Designing a nanobody against a methyltransferase

A tryptophan near the end of a beta strand is the landmark of this site on the target, a methyltransferase. Around it lie a second tryptophan, small hydrophobic side chains and a few acidic ones, mostly on strands, with helices alongside. Every structure and every effect on binding described here is computed, not measured.

Target sequence: MHLPEYERLITALAERVAPGGVLVLSDAVDLTSDRTPDSPYTSVMRAMWRGLRSTIGTDVSWVPSYPHLLRGAGLGPVAAEIHVPPLQPGSPISRFWADTWERSRQAMVATGLVDDAAVDAAVRYLGSDACAALSAGMLTVWGWKPEEDPAVGS

Starting nanobody, numbered sequentially along its chain: QVQLQESGGGLVQAGGSLRLSCAASGNTDDILVMGWYRQAPGKEREFVAGIVRVSNAHYADSVKGRFTISRDNAKNTVYLQMNSLKPEDTAVYYCAVIPRGFGIVRGSYNYWGQGTQVTVSS

The predicted pose of the binder on its target:
Amino acid sequence: MHLPEYERLITALAERVAPGGVLVLSDAVDLTSDRTPDSPYTSVMRAMWRGLRSTIGTDVSWVPSYPHLLRGAGLGPVAAEIHVPPLQPGSPISRFWADTWERSRQAMVATGLVDDAAVDAAVRYLGSDACAALSAGMLTVWGWKPEEDPAVGS
Amino acid sequence: QVQLQESGGGLVQAGGSLRLSCAASGNTDDILVMGWYRQAPGKEREFVAGIVRVSNAHYADSVKGRFTISRDNAKNTVYLQMNSLKPEDTAVYYCAVIPRGFGIVRGSYNYWGQGTQVTVSS
Repeated sequence: MHLPEYERLITALAERVAPGGVLVLSDAVDLTSDRTPDSPYTSVMRAMWRGLRSTIGTDVSWVPSYPHLLRGAGLGPVAAEIHVPPLQPGSPISRFWADTWERSRQAMVATGLVDDAAVDAAVRYLGSDACAALSAGMLTVWGWKPEEDPAVGS
Repeated sequence: QVQLQESGGGLVQAGGSLRLSCAASGNTDDILVMGWYRQAPGKEREFVAGIVRVSNAHYADSVKGRFTISRDNAKNTVYLQMNSLKPEDTAVYYCAVIPRGFGIVRGSYNYWGQGTQVTVSS
């Protein structure tokens, strides 16, 4: 079993961080769609994540592993936060998802999990008073690069 | 773009205290990390302290227990309270920030101030 490409990438990025510096990674994470009642939003999000994996090779399922990967790359202390905005009619996050689904429509429909009508219904749902779910979030993870040992022989 | 202005440096006797401030202006809507570095004559710039948001602070070993970083997000300002100052703390102190960015790797601070001199006499 091979280590994920993310581990190699994060290790390379950590090597570029100056001593005492900080590596910050921010990426989408969906911890809420599978833990809320089904809705036009949750169905479309599953198709969107599947479509992204199929088209650009992005696999957001690795994002929750970022804290472990940063520690493995020698960074510490490591910490994380998740910003999880509510979906509300007219909110910036609702507009963001509507725009994202429109750009990804063909890939989403190609998954077979949703059709065009389902995407249209999700966009209408985001603008309706029924819209009350928590959005997929943004994970921000950071790790501090150790200072170089003050050189004993420098 | 973010502009940073340090203040609060000066001359102080060993054992004394100073409080540095750094005000951020410009496009400040989502500054994630604020930090302090210092550079003594003839030495490389070194990390002093950094803070993520308002509560996740990290300190260089040489200042831990003596210096406290804090920040006021309403004013976009980071502070460095420096107590029990030593001659070895003499340096130009620089403020630095990293804004939050989606999917962008942040390996080092993006924006730096002009510096404020701290001089600790014996």

At the start, the nanobody's framework Phe47 and CDR2 His58 rest against that landmark, target Trp144, while Val52 meets target Trp142. In CDR1, Leu32 and Val33 cover target Val24 and Val22, and CDR3 forms backbone hydrogen bonds with target Val24 and Ser26. Each variant is made from the best design so far, called the baseline, and compared with it.

Variant 1 changes Gly103 to Phe and Ile104 to Ser in CDR3, and the modelled interface improves. The backbone hydrogen bond to target Ser26 passes from position 103 to position 104, which previously had no steady partner. The new ring lies against target Asp27 and Ala28, adding surface that glycine cannot offer. That may outweigh the loss of some CDR2 contacts, although neither mutation is tested alone. Both enter the baseline.

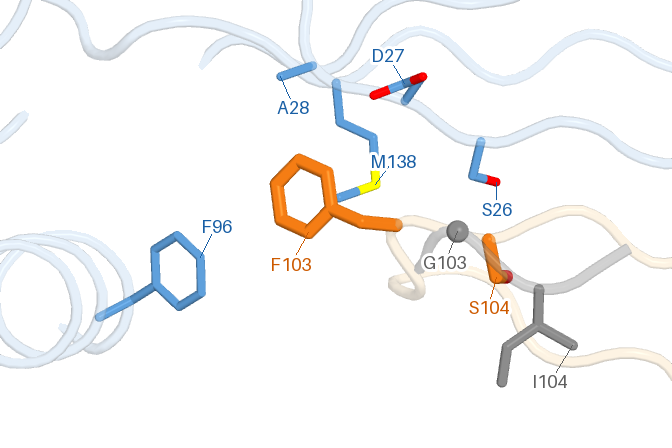
Gly103 to Phe and Ile104 to Ser, with old side chains gray, new ones orange and target Ser26, Asp27, Ala28, Phe96 and Met138 blue. Each close-up shows one of several predicted models, with close polar atoms joined by dashes; the description keeps to bonds found in a majority of the models.

Variant 2 takes Tyr59 to Ala in CDR2 and Tyr109 to Gln in CDR3, with a negative predicted effect. Tyr59 only grazes target Glu147, and Tyr109 brushes target Val22 and Trp144. Their replacements make no lasting contact, suggesting that even lightly engaged rings can contribute. The baseline stands.

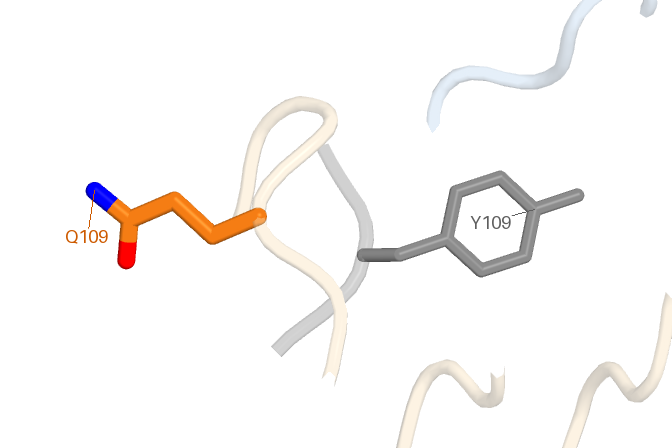
Tyr109 to Gln, with the old binder laid onto the new pose and no target residue near enough to draw.

Variant 3 combines Val33 to Lys, His58 to Lys and Tyr109 to Ser, and is predicted to bind more weakly. Lys33 engages target Val22 and Trp144 more fully than valine does, Lys58 stays against that tryptophan, and Ser109 loses touch with the target. Placing charges on a hydrophobic surface may cost more than the added contact returns, or the missing tyrosine may matter. None is kept.

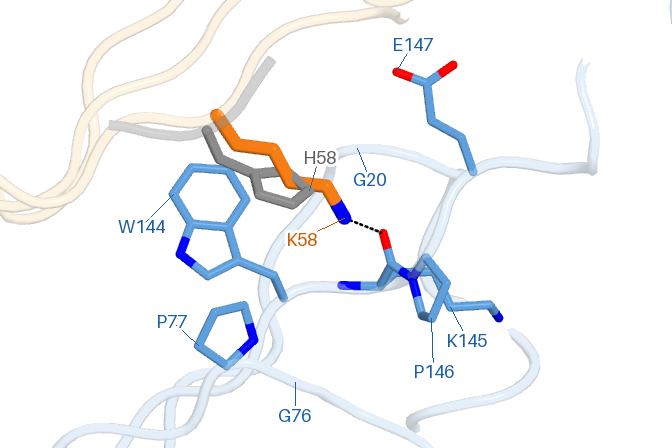
His58 to Lys near target Gly20, Pro77, Trp144 and Glu147.

In variant 4, with Arg53 to Ser, Asn56 to Gly, Tyr59 to Thr and Tyr109 to His, the modelled interface deteriorates. At CDR2 position 53, a salt bridge to target Glu81 becomes a hydrogen bond. Position 56 remains peripheral, and the light tyrosine contacts vanish. Ser104 also loses its backbone bond to target Ser26, so the cost may extend beyond the mutated positions. The baseline is unchanged.

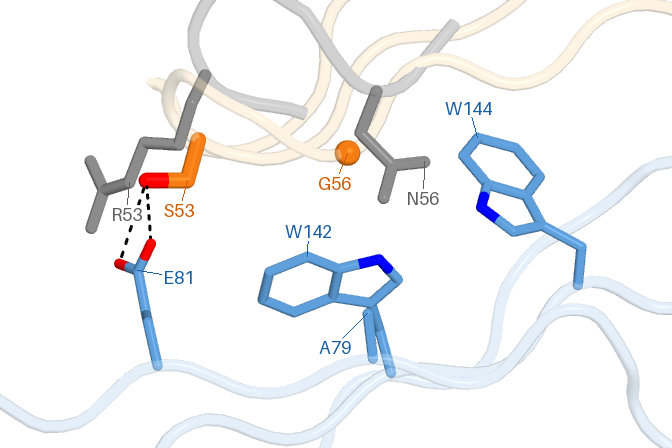
Asn56 to Gly and Arg53 to Ser with target Ala79, Glu81, Trp142 and Trp144.

Variant 5 changes Phe103 to Glu, Ser104 to Gly and Val105 to Leu, and the predicted effect is negative. This stretch of CDR3 largely disengages: Glu103 leaves target Asp27 and Ala28, Leu105 leaves target Leu13 and Leu25, and the backbone bonds to target Ser26 and Val24 disappear. Repulsion between the new glutamate and target Asp27 is one plausible cause. The variant is dropped.

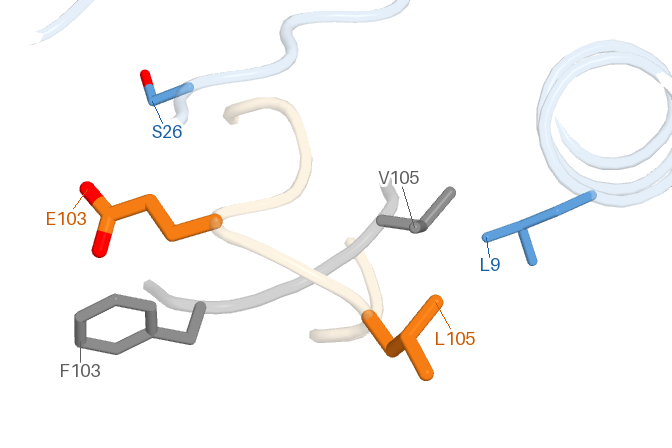
Val105 to Leu and Phe103 to Glu with target Leu9 and Ser26, the old binder laid onto the new pose.

Variant 6 carries Val33 to Ala, Ile51 to Val, Val52 to Ser and His58 to Asp, and is predicted to bind far more weakly. In the baseline, Val52 and His58 lean on target Trp142 and Trp144, with Val33 and Ile51 at the fringe. The variant cannot be placed reliably, so its contacts are unknown, but smaller or more polar side chains probably cover these rings poorly. It is discarded.

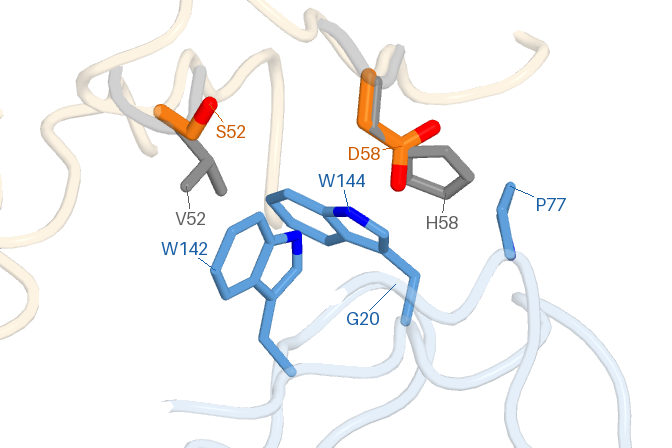
His58 to Asp and Val52 to Ser, laid onto the earlier design's pose, with target Gly20, Pro77, Trp142 and Trp144.

Val33 to Asn, Tyr59 to Phe and Gly107 to Leu give variant 7 a strongly negative predicted effect. All three original residues touch the target only lightly, with CDR3 Gly107 beside target Val17, Val22 and Leu23. No trustworthy arrangement emerges for the variant, so contacts cannot explain the result. The baseline stays.

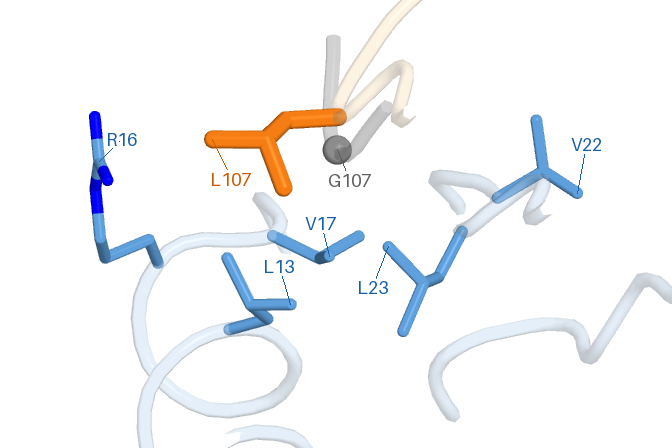
Gly107 to Leu among target Leu13, Arg16, Val17, Val22 and Leu23.

Variant 8 takes Asn56 to Ser, His58 to Asn and Gly107 to Thr, and is predicted to bind more tightly. Ser56 remains marginal, and Asn58 preserves the contact with target Trp144. The clearest change is at Thr107, which settles against target Leu13, Arg16 and Val17. A compact branched side chain may fill the space beside this helix, though its contribution is not isolated. All three mutations are carried forward.

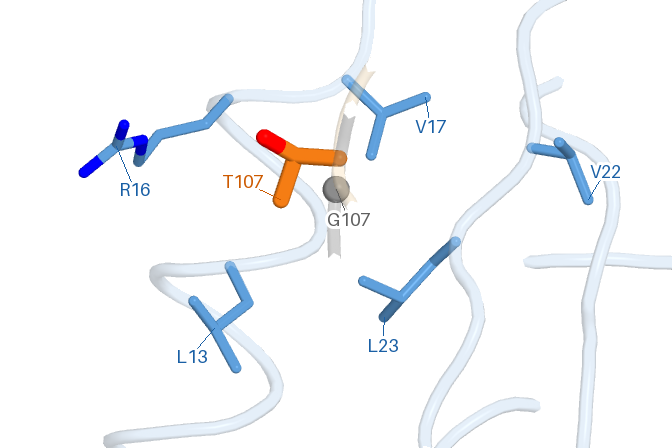
Gly107 to Thr among target Leu13, Arg16, Val17, Val22 and Leu23.

With Leu32 to Tyr, Phe103 to Leu and Val105 to Leu in variant 9, the modelled interface deteriorates sharply. Tyr32 keeps leucine's contacts, reaches target Trp142 and hydrogen-bonds to target Glu81, while Leu105 adds target Leu9. Leu103 retains target Asp27 but gives up Ala28 and Phe96. These mixed changes do not explain so large a decline, a reminder that added contacts need not be favorable. Nothing is retained.

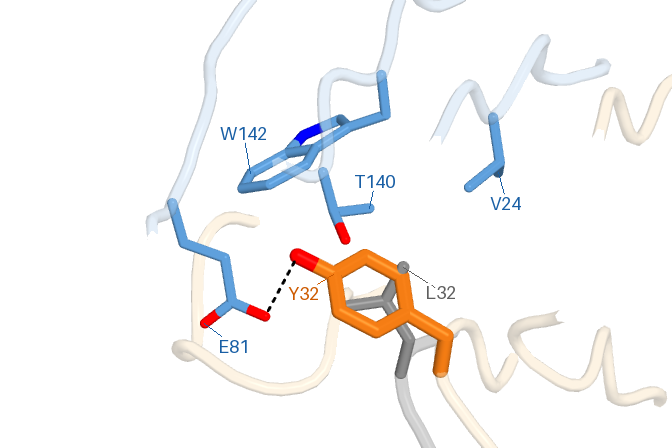
Leu32 to Tyr with target Val24, Glu81, Thr140 and Trp142.

Variant 10 changes Val33 to Ala and Val52 to Ala, and is predicted to bind much more weakly. In the baseline, Val33 covers target Val22, and Val52 spans target Trp142 and Trp144. With both shortened, no dependable complex is predicted, probably because alanine is too small to maintain this hydrophobic patch. Both valines stay.

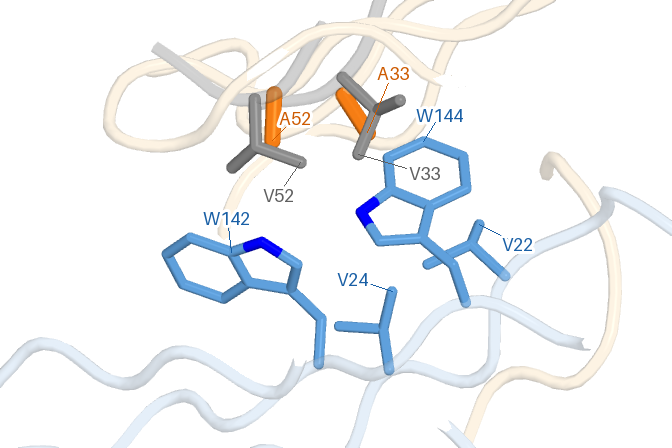
Val52 to Ala and Val33 to Ala with target Val22, Val24, Trp142 and Trp144.

Variant 11, with Phe102 to Ser and Tyr109 to Phe in CDR3, leaves predicted binding about the same. Ser102 gives up the ring's close fit against target Phe96 and Met138, while Phe109 meets target Val22 just as tyrosine does. The ring at 102 and the hydroxyl at 109 may both be dispensable, or the two effects may cancel. The baseline is kept.

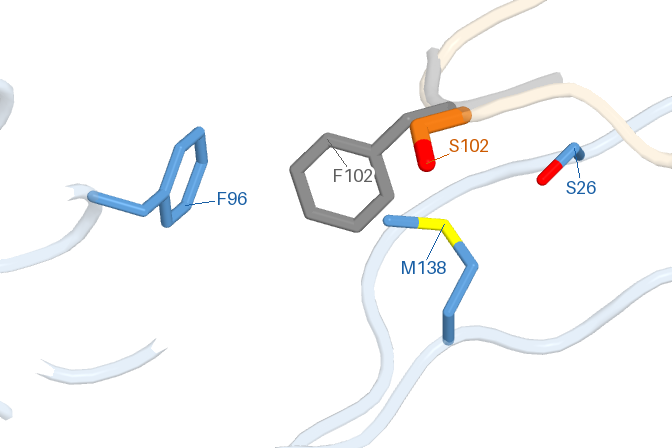
Phe102 to Ser with target Ser26, Phe96 and Met138.

For variant 12, which combines Val52 to Gly, Gly101 to Lys and Val105 to Leu, the predicted effect is strongly negative. Gly52 merely skims the target tryptophans, and CDR3 Lys101 lacks glycine's backbone hydrogen bond to target Ser26. Leu105 keeps valine's partners. Reduced cover of the tryptophans would fit the earlier results, but any of the three mutations could contribute. All are set aside.

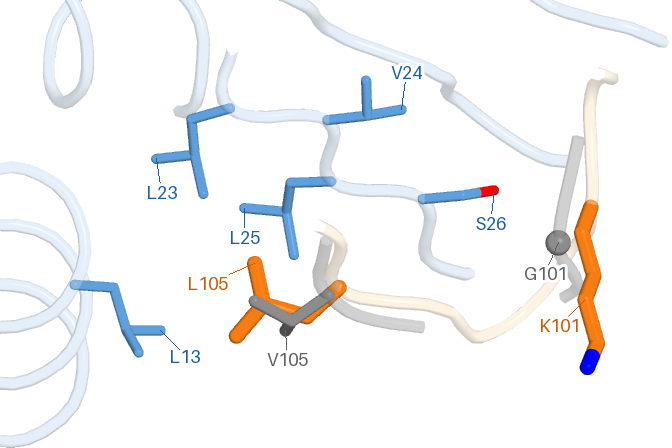
Val105 to Leu and Gly101 to Lys with target Leu13, Leu23, Val24, Leu25 and Ser26.

Variant 13 changes Phe103 to Ile and Thr107 to Lys, and the modelled interface deteriorates markedly. Ile103 only brushes target Asp27 and Ala28 and misses Phe96, while Lys107 abandons target Leu13, Arg16 and Val17. Isoleucine's branching near the backbone may fit poorly, and lysine may be repelled by target Arg16. Neither is adopted.

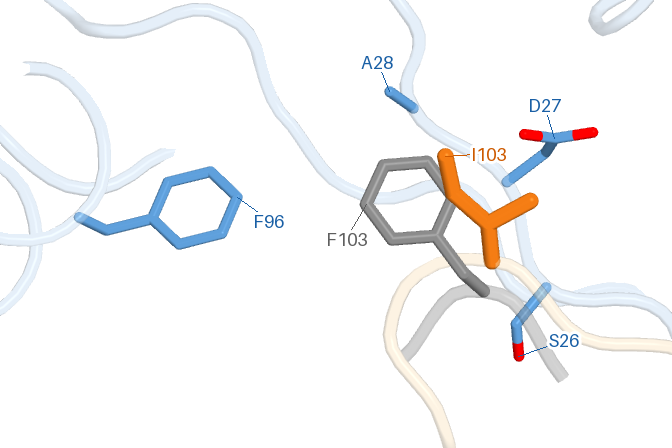
Phe103 to Ile with target Ser26, Asp27, Ala28 and Phe96.

Variant 14 brings together Leu32 to Phe, Arg53 to Gly, Gly101 to Leu and Phe103 to Leu, and the predicted effect is positive. Phe32 keeps target Val24 and Thr140 and extends to Glu81 and Trp142. Leu101 lies across target Val24 and Ser26. The backbone bond from position 101 to that serine passes to Leu103, which holds phenylalanine's partners and adds target Met138. Framework Tyr37 also gains a hydrogen bond to target Gly20.

Broader hydrophobic contact plausibly offsets the lost salt bridge from Arg53 to target Glu81. Leu103 also appears in variant 9, with less contact, so its fit seems to depend on its neighbors. All four mutations join the baseline.

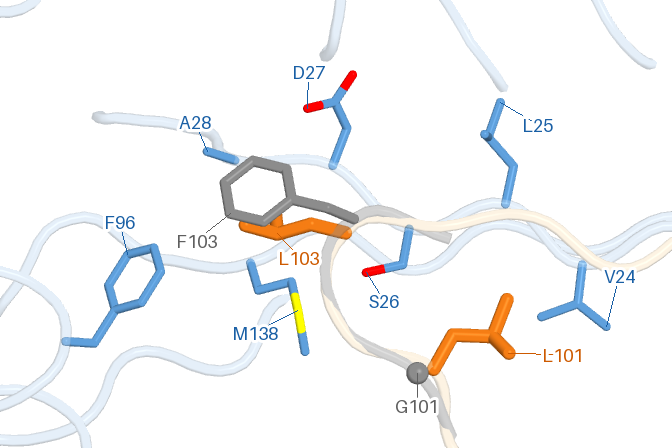
Phe103 to Leu and Gly101 to Leu with target Val24, Ser26, Asp27, Ala28, Phe96 and Met138.

Variant 15 carries Asn58 to Asp, Phe102 to Tyr, Leu103 to Gly and Arg106 to Leu, and is predicted to bind far more weakly. In the baseline, Asn58 touches target Pro77 and Trp144, Phe102 and Leu103 share target Phe96 and Met138, and Arg106 bonds to the backbone of target Val24. The variant has no reliable placement. Losing the side chain at 103 or adding charge at 58 could contribute, but the cause remains unresolved. It is not kept.

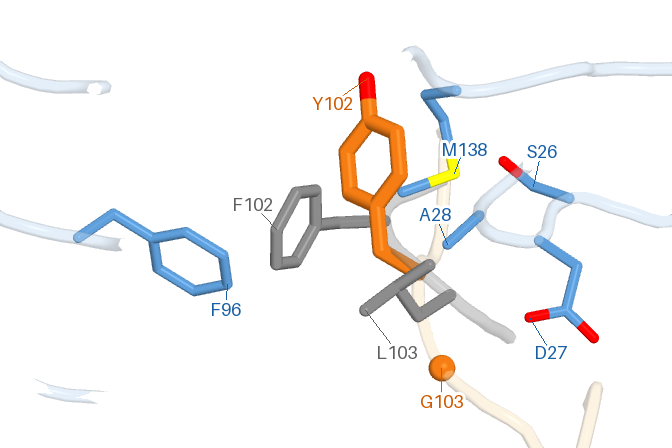
Leu103 to Gly and Phe102 to Tyr with target Ser26, Asp27, Ala28, Phe96 and Met138.

The best design overall is variant 14, which builds on variants 1 and 8. Its interface is modelled with confidence, and it is predicted to bind far more tightly than the starting nanobody.

Final sequence: QVQLQESGGGLVQAGGSLRLSCAASGNTDDIFVMGWYRQAPGKEREFVAGIVGVSSANYADSVKGRFTISRDNAKNTVYLQMNSLKPEDTAVYYCAVIPRLFLSVRTSYNYWGQGTQVTVSS

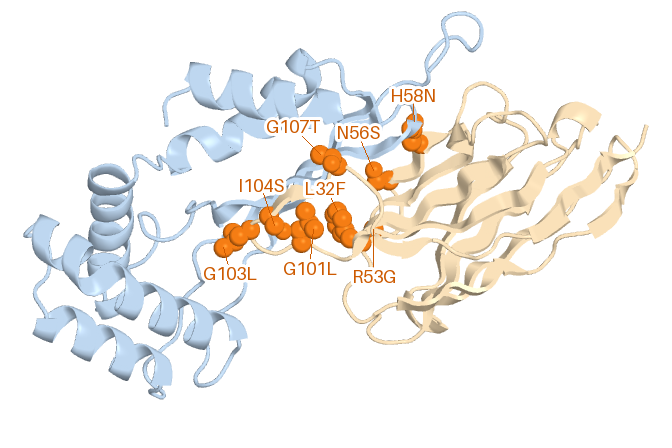
The whole final complex, with the target pale blue, the binder pale orange and side chains that differ from the start as orange spheres.

Against this target, the predictions favor a CDR3 whose backbone pairs with target Ser26 and Val24 through positions 104 and 106. Around those bonds they favor hydrophobic side chains, namely Leu101, Leu or Phe at 103, and Val105, with a compact Thr107 beside the helix. Across the neighboring strands, the preferred set is Phe32, Val33, Phe47, Val52 and an uncharged residue such as Asn58, covering the target's valines and tryptophans. Tyr or Phe at 109 meets target Val22, and Arg100 supplies a salt bridge to target Glu81.

The predictions disfavor designs that shrink Val52, replace Val33 with a smaller or polar residue, lengthen Val105 to Leu, or put charge at binder positions 58, 103 or 107. Because every variant combines mutations, these preferences are inferred from combinations, and no single substitution is established alone.